A loop tryptophan, with a tyrosine close by, marks this site on a PHP domain-containing protein from Mycoplasmatota. The binder is a 64-residue miniprotein. All structures and binding effects described here come from computation, not measurement.

Target sequence: MSKVYIDLHIHSQDSNNTGSTISNHSDLQMLQKLVSNHVRVACFADHDNLFIDSYNRRNKIIEQNGYNLTLLPGCEINLFNGSKSAQAILVFKPDQDLIKIKKMVNKNKLTYRDVFTKFSEFDFMIFPHTGKGKDIINPNELNQCYITGFDSSNPKSRNLKKAMQLYPWVSDVYFSDVHNWNKYPFDNNNYRTAIEWDENLNNANSIYEYLKKTFSDKTKIYKY

Starting binder: MSSESRTMIVFLKDENGELQPYEIDLDSPEGRELVRLAQAVNAAPNDPEKEAALDAYEDRLLAQ

A model of the two together, with the target as the first chain:
Amino acid sequence: MSKVYIDLHIHSQDSNNTGSTISNHSDLQMLQKLVSNHVRVACFADHDNLFIDSYNRRNKIIEQNGYNLTLLPGCEINLFNGSKSAQAILVFKPDQDLIKIKKMVNKNKLTYRDVFTKFSEFDFMIFPHTGKGKDIINPNELNQCYITGFDSSNPKSRNLKKAMQLYPWVSDVYFSDVHNWNKYPFDNNNYRTAIEWDENLNNANSIYEYLKKTFSDKTKIYKY
Amino acid sequence: MSSESRTMIVFLKDENGELQPYEIDLDSPEGRELVRLAQAVNAAPNDPEKEAALDAYEDRLLAQ
Repeated sequence: MSKVYIDLHIHSQDSNNTGSTISNHSDLQMLQKLVSNHVRVACFADHDNLFIDSYNRRNKIIEQNGYNLTLLPGCEINLFNGSKSAQAILVFKPDQDLIKIKKMVNKNKLTYRDVFTKFSEFDFMIFPHTGKGKDIINPNELNQCYITGFDSSNPKSRNLKKAMQLYPWVSDVYFSDVHNWNKYPFDNNNYRTAIEWDENLNNANSIYEYLKKTFSDKTKIYKY
Repeated sequence: MSSESRTMIVFLKDENGELQPYEIDLDSPEGRELVRLAQAVNAAPNDPEKEAALDAYEDRLLAQ
């Protein structure tokens, strides 16, 4: 079984107006960096919004250039994790009402439980940021919720190690969190996530389902 | 309707208050009831009857 890289935490210029500074790279330049770095599935998880027009525009560029790259729609949202600020990546199954989802995404902080109330009718993966600063997951907010993976930048983090000990069935994942595309894939993270790949996968919806299943099985997830 | 399920490994609270993994299809009658009970608690966070109903249901799921 071959392995491919997955990067579900990347930023584009759509995040520039949210207090972050993202390098001035075009859609084509960013997509070329993903392809040249062997990324098979990516998500532009820009801040506080689901940028549907950008998602569609980038898909057209991928098709026009024949890139072997699949994009999934997603965003980075703000959380309360107890009394602390935190973030999570949401990645949505593409064949859903993305316009309705977009109307529900904003910059307001949500409890982890509020995310599952708000998005309860939608199929999504969620990757809370774990192993950076004060990103402690509140156990009281996890009841009836799930975690697709811990989005981390540091496998030696005390917070990540504690989370992995408490919830040993949840995988740690290493997405780039790229802000300066000149440094891609290693801007704010020295690790990458690869997974075992099914070469028969050929559309975004089946790829979404494969990722959801794969992230629930640590034996199929690799850190490099 | 999709033939693909929303099977997830959710966290359920056991009798000691500790979170345990539980595999459930969120689109099954079982999963829909879990979500309904969880939403009722979230909408009324200090209602002990709703909390007790959720706790009892989770205990039944974990006891299977």

Residues numbered up to 64 below are the binder's, and all higher numbers, including that tryptophan, Trp169, are the target's. Each mutant is built on and compared with the working design, the best so far.

## Mutant 1

Q: Loop residue Leu26 grazes Tyr146. In helix 2, Glu51 has no steady partner, while Glu58 hydrogen-bonds to Asn143 and Gln144. What follows from Leu26→Pro, Glu51→Gln and Glu58→Val?

A: Predicted affinity falls sharply, and no reliable pose emerges. Valine cannot make Glu58's hydrogen bonds and proline may distort the loop, but the effects cannot be separated.

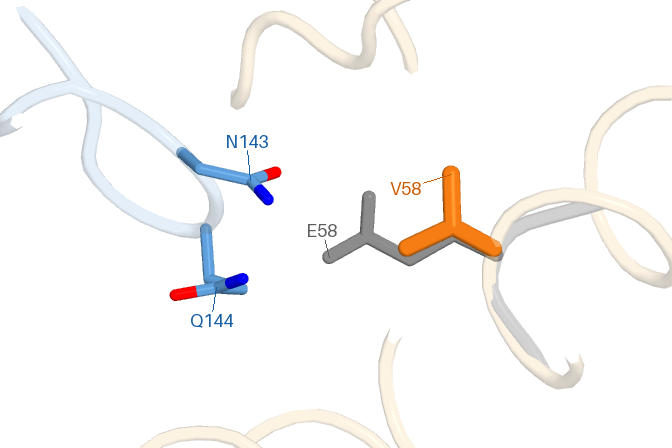
Glu58→Val overlaid on the working design's pose near Asn143 and Gln144, with the old side chain gray, the new one orange and target residues blue. Dashes in these pictures mark polar contacts in a single prediction; the text counts only contacts that most of the models share.

## Mutant 2

Q: Leu19 in strand 2 rests on Pro139, Leu142, Asn143 and Tyr167. Gln39 in helix 1 hydrogen-bonds to Ser120, and Asp59 in helix 2 has no stable contact. How do Leu19→Pro, Gln39→Arg and Asp59→Arg fare?

A: The modelled interface improves, and this becomes the working design. Pro19 lies against Leu166 and Tyr167. Arg39 keeps the Ser120 bond, leans on Thr117 and bonds to its backbone, while Arg59 finds no partner. Arginine's reach plausibly helps at 39, though no change is tested alone.

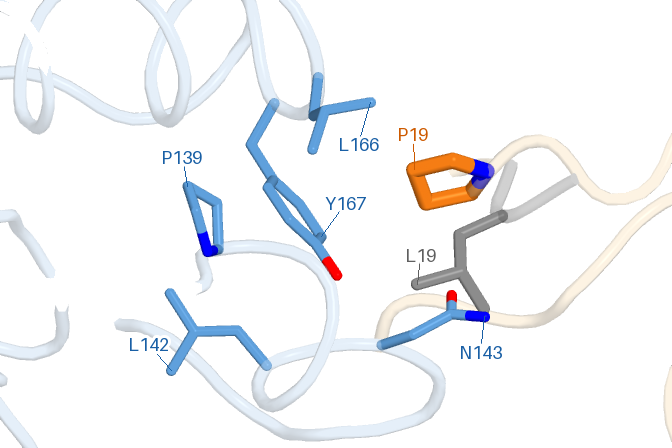
Leu19→Pro with Pro139, Leu142, Asn143, Leu166 and Tyr167.

## Mutant 3

Q: Phe11 in strand 1 contacts Ile147, Tyr167, Trp169 and Val170, and its backbone pairs with Gln144 and Cys145. What does Phe11→Ala do?

A: It is predicted to be beneficial and is carried forward. Alanine keeps the backbone pairing and still touches Tyr167 and Trp169. The lost contacts do not explain the gain; perhaps a methyl group fits more easily beside the target's rings.

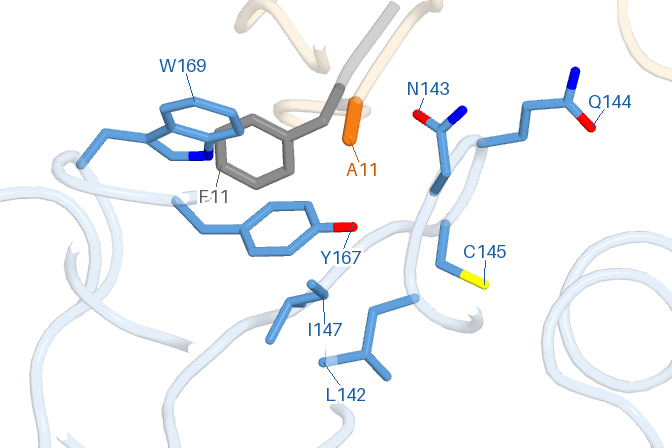
Phe11→Ala with Gln144, Cys145, Ile147, Tyr167 and Trp169.

## Mutant 4

Q: Asn42 in helix 1 hydrogen-bonds to Arg113, Asp114 and Thr117 and lies against Arg113. What is the effect of Asn42→Ser?

A: It is predicted to be neutral, so Asn42 stays. Serine bonds only to Asp114, suggesting that the full network is dispensable.

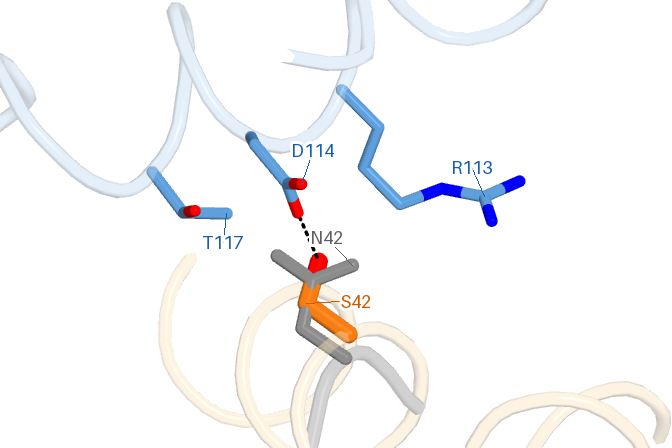
Asn42→Ser with Arg113, Asp114 and Thr117.

## Mutant 5

Q: Loop residue Arg6 bonds to the backbone of Ser120 and Phe122 and lies along Glu121, Phe122 and Asp123. Ala11 meets Tyr167 and Trp169, and Leu34 in helix 1 meets Phe116. What about Arg6→Gln, Ala11→Met and Leu34→Thr?

A: The mutant is far inferior by the score, with no dependable pose. Lost charge at 6, added bulk at 11 or less hydrophobic surface at 34 could each contribute.

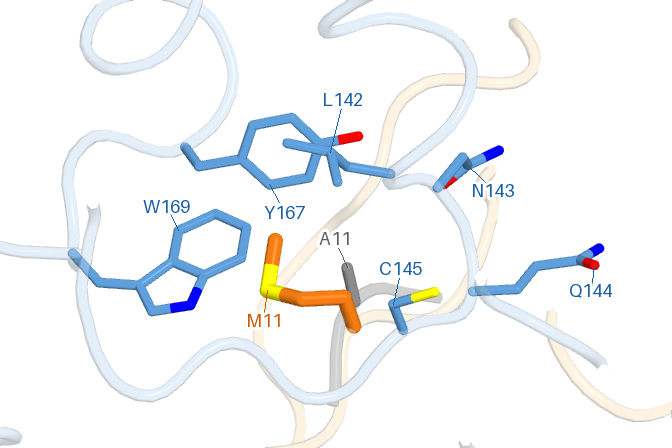
Ala11→Met overlaid on the working design's pose near Gln144, Cys145, Tyr167 and Trp169.

## Mutant 6

Q: Met8 in strand 1 rests on Tyr146, Pro19 on Leu166 and Tyr167, and Val35 in helix 1 on Phe116 and Ser120. What comes of Met8→Trp, Pro19→Trp and Val35→Gln?

A: The modelled interface deteriorates severely, leaving the binder's placement uncertain. The tryptophans may crowd the site, or polar glutamine may suit Phe116 poorly.

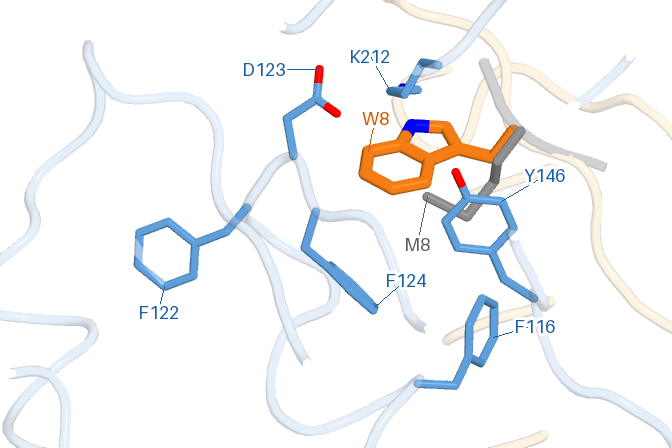
Met8→Trp overlaid on the working design's pose near Phe124, Tyr146 and Lys212.

## Mutant 7

Q: Asn42 still bonds to Arg113, Asp114 and Thr117. How does Asn42→Ala compare?

A: It is expected to reduce affinity. Alanine only brushes Asp114 and Thr117. Since serine is tolerated, the position seems to need some real contact, which a methyl group scarcely provides.

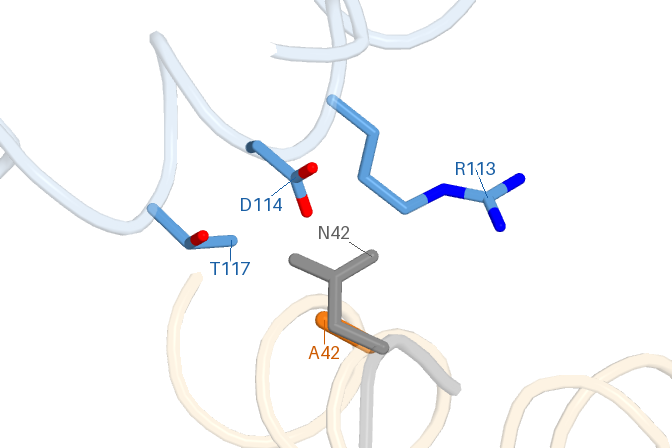
Asn42→Ala with Arg113, Asp114 and Thr117.

## Mutant 8

Q: Arg6 lies along the target loop from Ser120 to Asp123, bonding to its backbone. What does Arg6→Gln do alone?

A: Predicted affinity falls steeply. The pose shifts, and glutamine merely grazes Asp123. Arginine's length and positive charge probably suit this acidic loop. This change could by itself account for mutant 5.

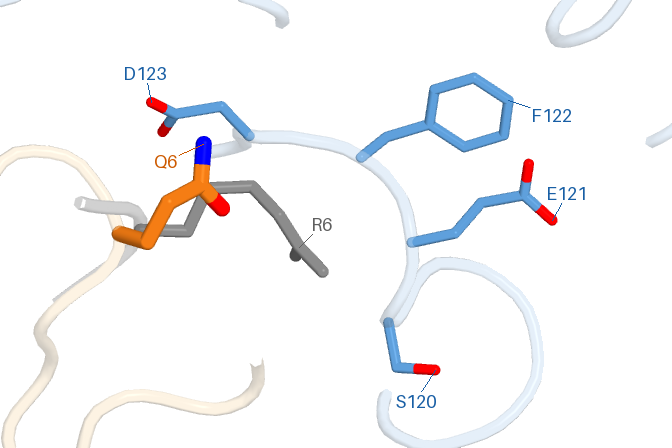
Arg6→Gln with Ser120, Glu121, Phe122 and Asp123.

## Mutant 9

Q: Asn42 has polar partners in Arg113, Asp114 and Thr117. What happens with Asn42→Ile?

A: The mutant is about level by the score and is not adopted. Isoleucine presses against Arg113 and Thr117, so packing can apparently replace hydrogen bonding here. Alanine offers little of either.

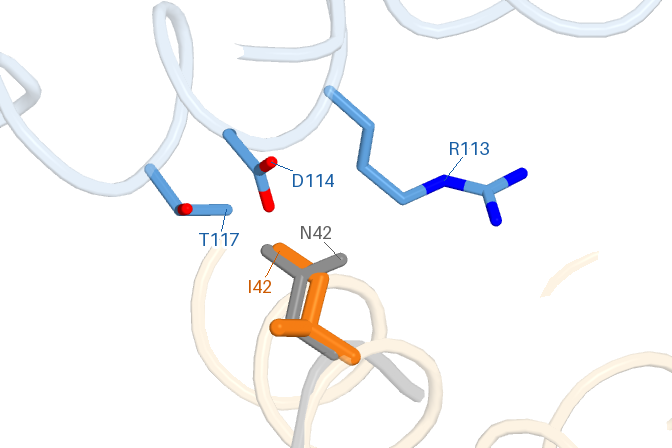
Asn42→Ile with Arg113, Asp114 and Thr117.

## Mutant 10

Q: Met8 rests on Tyr146, Gln20 in strand 2 brushes Trp169, and Leu26 now lies on Phe116. How do Met8→Asn, Gln20→Arg and Leu26→Met perform?

A: Together they are expected to enhance affinity, and all enter the working design. Asn8 stays on Tyr146 and adds a hydrogen bond to Lys212, while Arg20 and Met26 keep their predecessors' contacts. Ala38 gains Phe116 and Ala11 gains Asn143, although Ala11's backbone pairing is lost. The Lys212 bond may help, but credit belongs to the set.

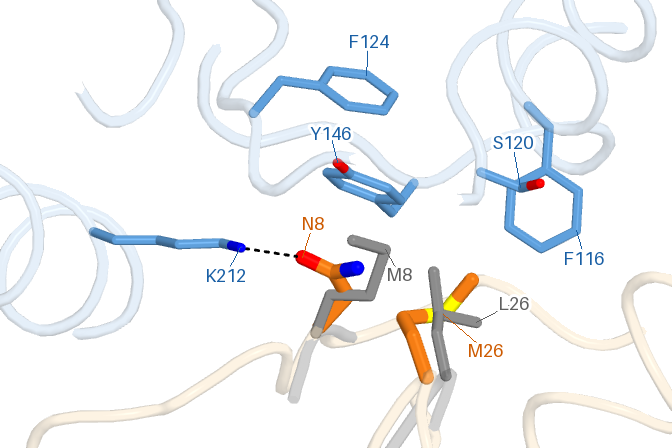
Met8→Asn and Leu26→Met with Phe116, Tyr146 and Lys212.

## Mutant 11

Q: Asn8 touches Tyr146 and bonds to Lys212. What does Asn8→Gln bring?

A: Predicted affinity holds steady, and Asn8 remains. Glutamine bonds to Tyr146 and the Phe124 backbone, while the backbone of Thr7 picks up Lys212. Either amide seems able to find partners here.

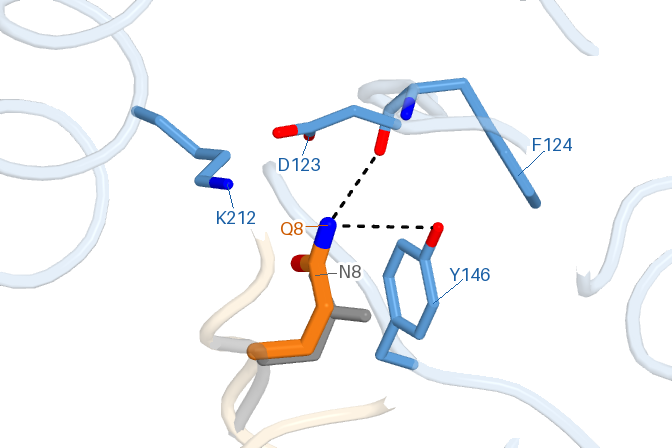
Asn8→Gln with Phe124, Tyr146 and Lys212.

## Mutant 12

Q: Arg6 bonds to the Ser120 and Phe122 backbone. Lys13 in strand 1 just reaches Asn143, and Leu54 in helix 2 just reaches Arg113. What results from Arg6→Lys, Lys13→His and Leu54→Ala?

A: The set is predicted to be strongly deleterious and yields no trustworthy pose. Lysine keeps the charge but lacks arginine's broad guanidinium group. That is a likely cause, though the other changes could disturb the fold.

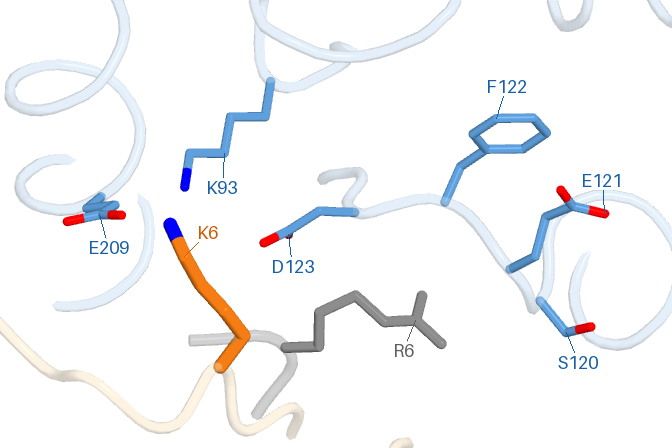
Arg6→Lys overlaid on the working design's pose near Ser120, Glu121, Phe122 and Asp123.

## Mutant 13

Q: Arg6 lines the Ser120 loop, Asn8 meets Tyr146 and Lys212, and Glu18 in strand 2 skims Leu166. How do Arg6→Gln, Asn8→Ala and Glu18→Asp turn out?

A: By the score, the mutant is far inferior. Ala8 loses the Lys212 bond, and Asp18 has no steady contact. Gln6 does make the backbone bonds this time, but no longer lies against Glu121 and Phe122. Those bonds alone may therefore not replace arginine's packing and charge.

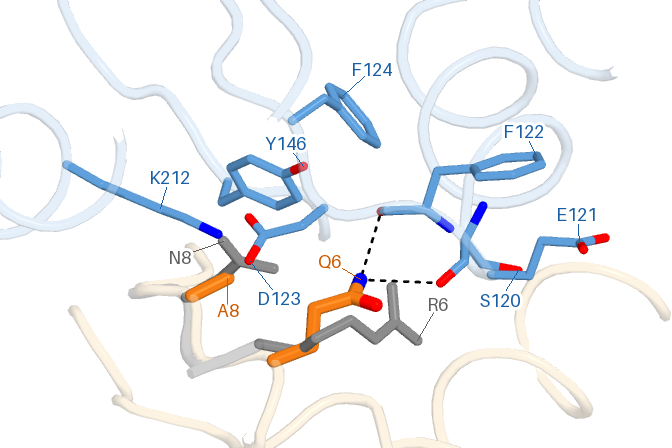
Arg6→Gln and Asn8→Ala with Ser120, Glu121, Phe122, Tyr146 and Lys212.

## Mutant 14

Q: Lys13 grazes Asn143, Pro19 meets Leu166 and Tyr167, and Ala38 in helix 1 sits on Arg113 and Phe116. What follows from Lys13→Arg, Pro19→Phe and Ala38→Phe?

A: The modelled interface deteriorates. Arg13 makes only glancing contact, and Phe19 touches Asn143, Tyr167 and Trp169. Phe38 extends to Thr117, Gln144 and Cys145, but Leu34 and Val35 lose Phe116. The added bulk may pry helix 1 away from that ring.

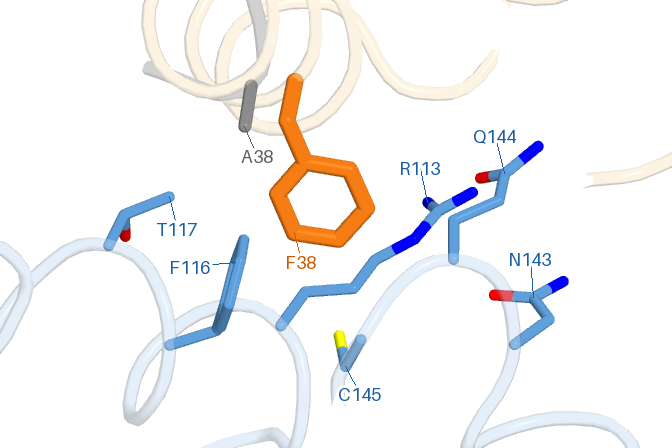
Ala38→Phe with Arg113, Phe116, Thr117, Gln144 and Cys145.

## Mutant 15

Q: Asn8 contacts Tyr146 and Lys212, and Lys13 brushes Asn143. Asn42 now leans on Arg113 and bonds to Thr117. What do Asn8→Gly, Lys13→Val and Asn42→Asp do?

A: They are expected to reduce affinity greatly. Gly8 hardly reaches Tyr146, while Val13 settles on Asn143. Asp42 forms a salt bridge with Arg113 but sits close to Asp114. Repulsion there, or a strand loosened by glycine, could be responsible.

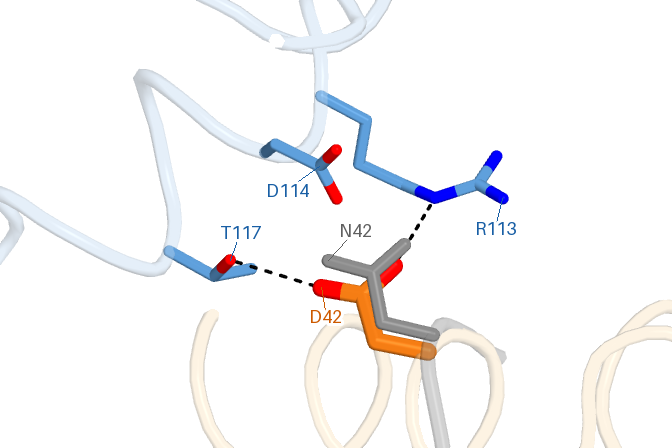
Asn42→Asp with Arg113, Asp114 and Thr117.

## Mutant 16

Q: Loop residue Glu4 lightly touches Lys93 and Glu209, Pro21 in strand 2 rests on Trp169, and Asn42 meets Arg113 and Thr117. How do Glu4→Lys, Pro21→Glu and Asn42→Arg fare?

A: Predicted affinity falls a long way, and no convincing pose is found. Arg42 could repel Arg113, Lys4 could repel Lys93, and glutamate may be a poor partner for Trp169. None can be singled out.

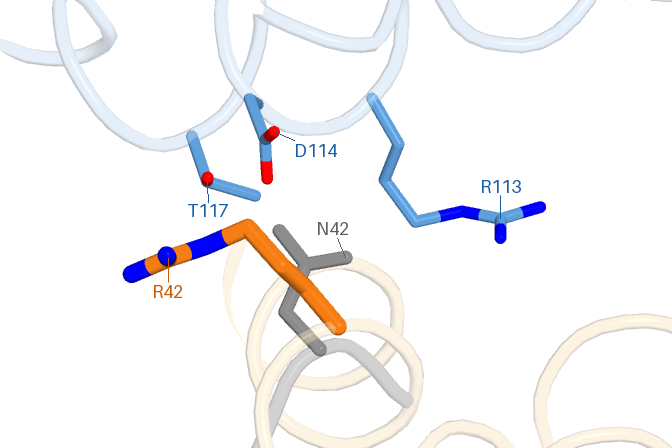
Asn42→Arg overlaid on the working design's pose near Arg113, Asp114 and Thr117.

## The resulting design

Mutant 10 is best overall, far superior to the start by the score and with a confidently modelled interface. It carries Met8→Asn, Phe11→Ala, Leu19→Pro, Gln20→Arg, Leu26→Met, Gln39→Arg and Asp59→Arg.

Final binder: MSSESRTNIVALKDENGEPRPYEIDMDSPEGRELVRLARAVNAAPNDPEKEAALDAYERRLLAQ

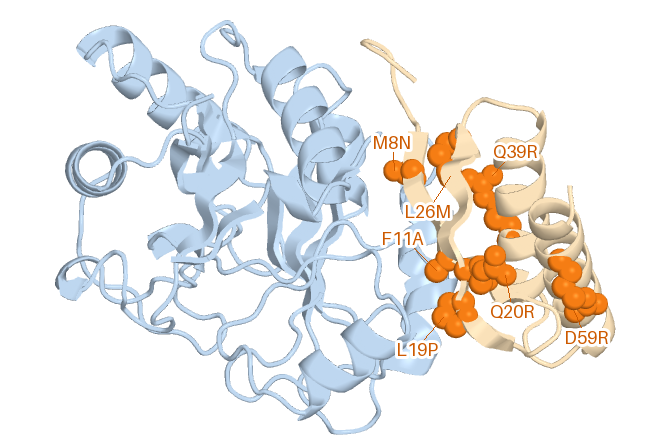
The whole final complex, with the target pale blue, the binder pale orange and side chains that differ from the start as orange spheres.

## What the target wants

The predictions most clearly favor arginine at binder position 6, along the target loop from Ser120 to Asp123. They prefer alanine to phenylalanine at 11, beside Tyr167 and Trp169, and accept either asparagine or glutamine at 8, near Tyr146 and Lys212. At 42, facing Arg113, Asp114 and Thr117, they favor an uncharged side chain that can bond or pack: asparagine, serine or isoleucine.

Other features of the favored design are not tested singly. Pro19 and Pro21 lie on the Leu166–Trp169 patch, and nonpolar Met26, Leu34, Val35 and Ala38 surround Phe116. Arg39 bonds to Thr117 and Ser120, and Glu51 forms a salt bridge with Arg113.

The predictions argue against replacing Arg6 or trimming 42 to alanine. More tentatively, since the evidence comes from combined changes, they disfavor charge at 42 and large aromatic side chains at 8, 19 and 38.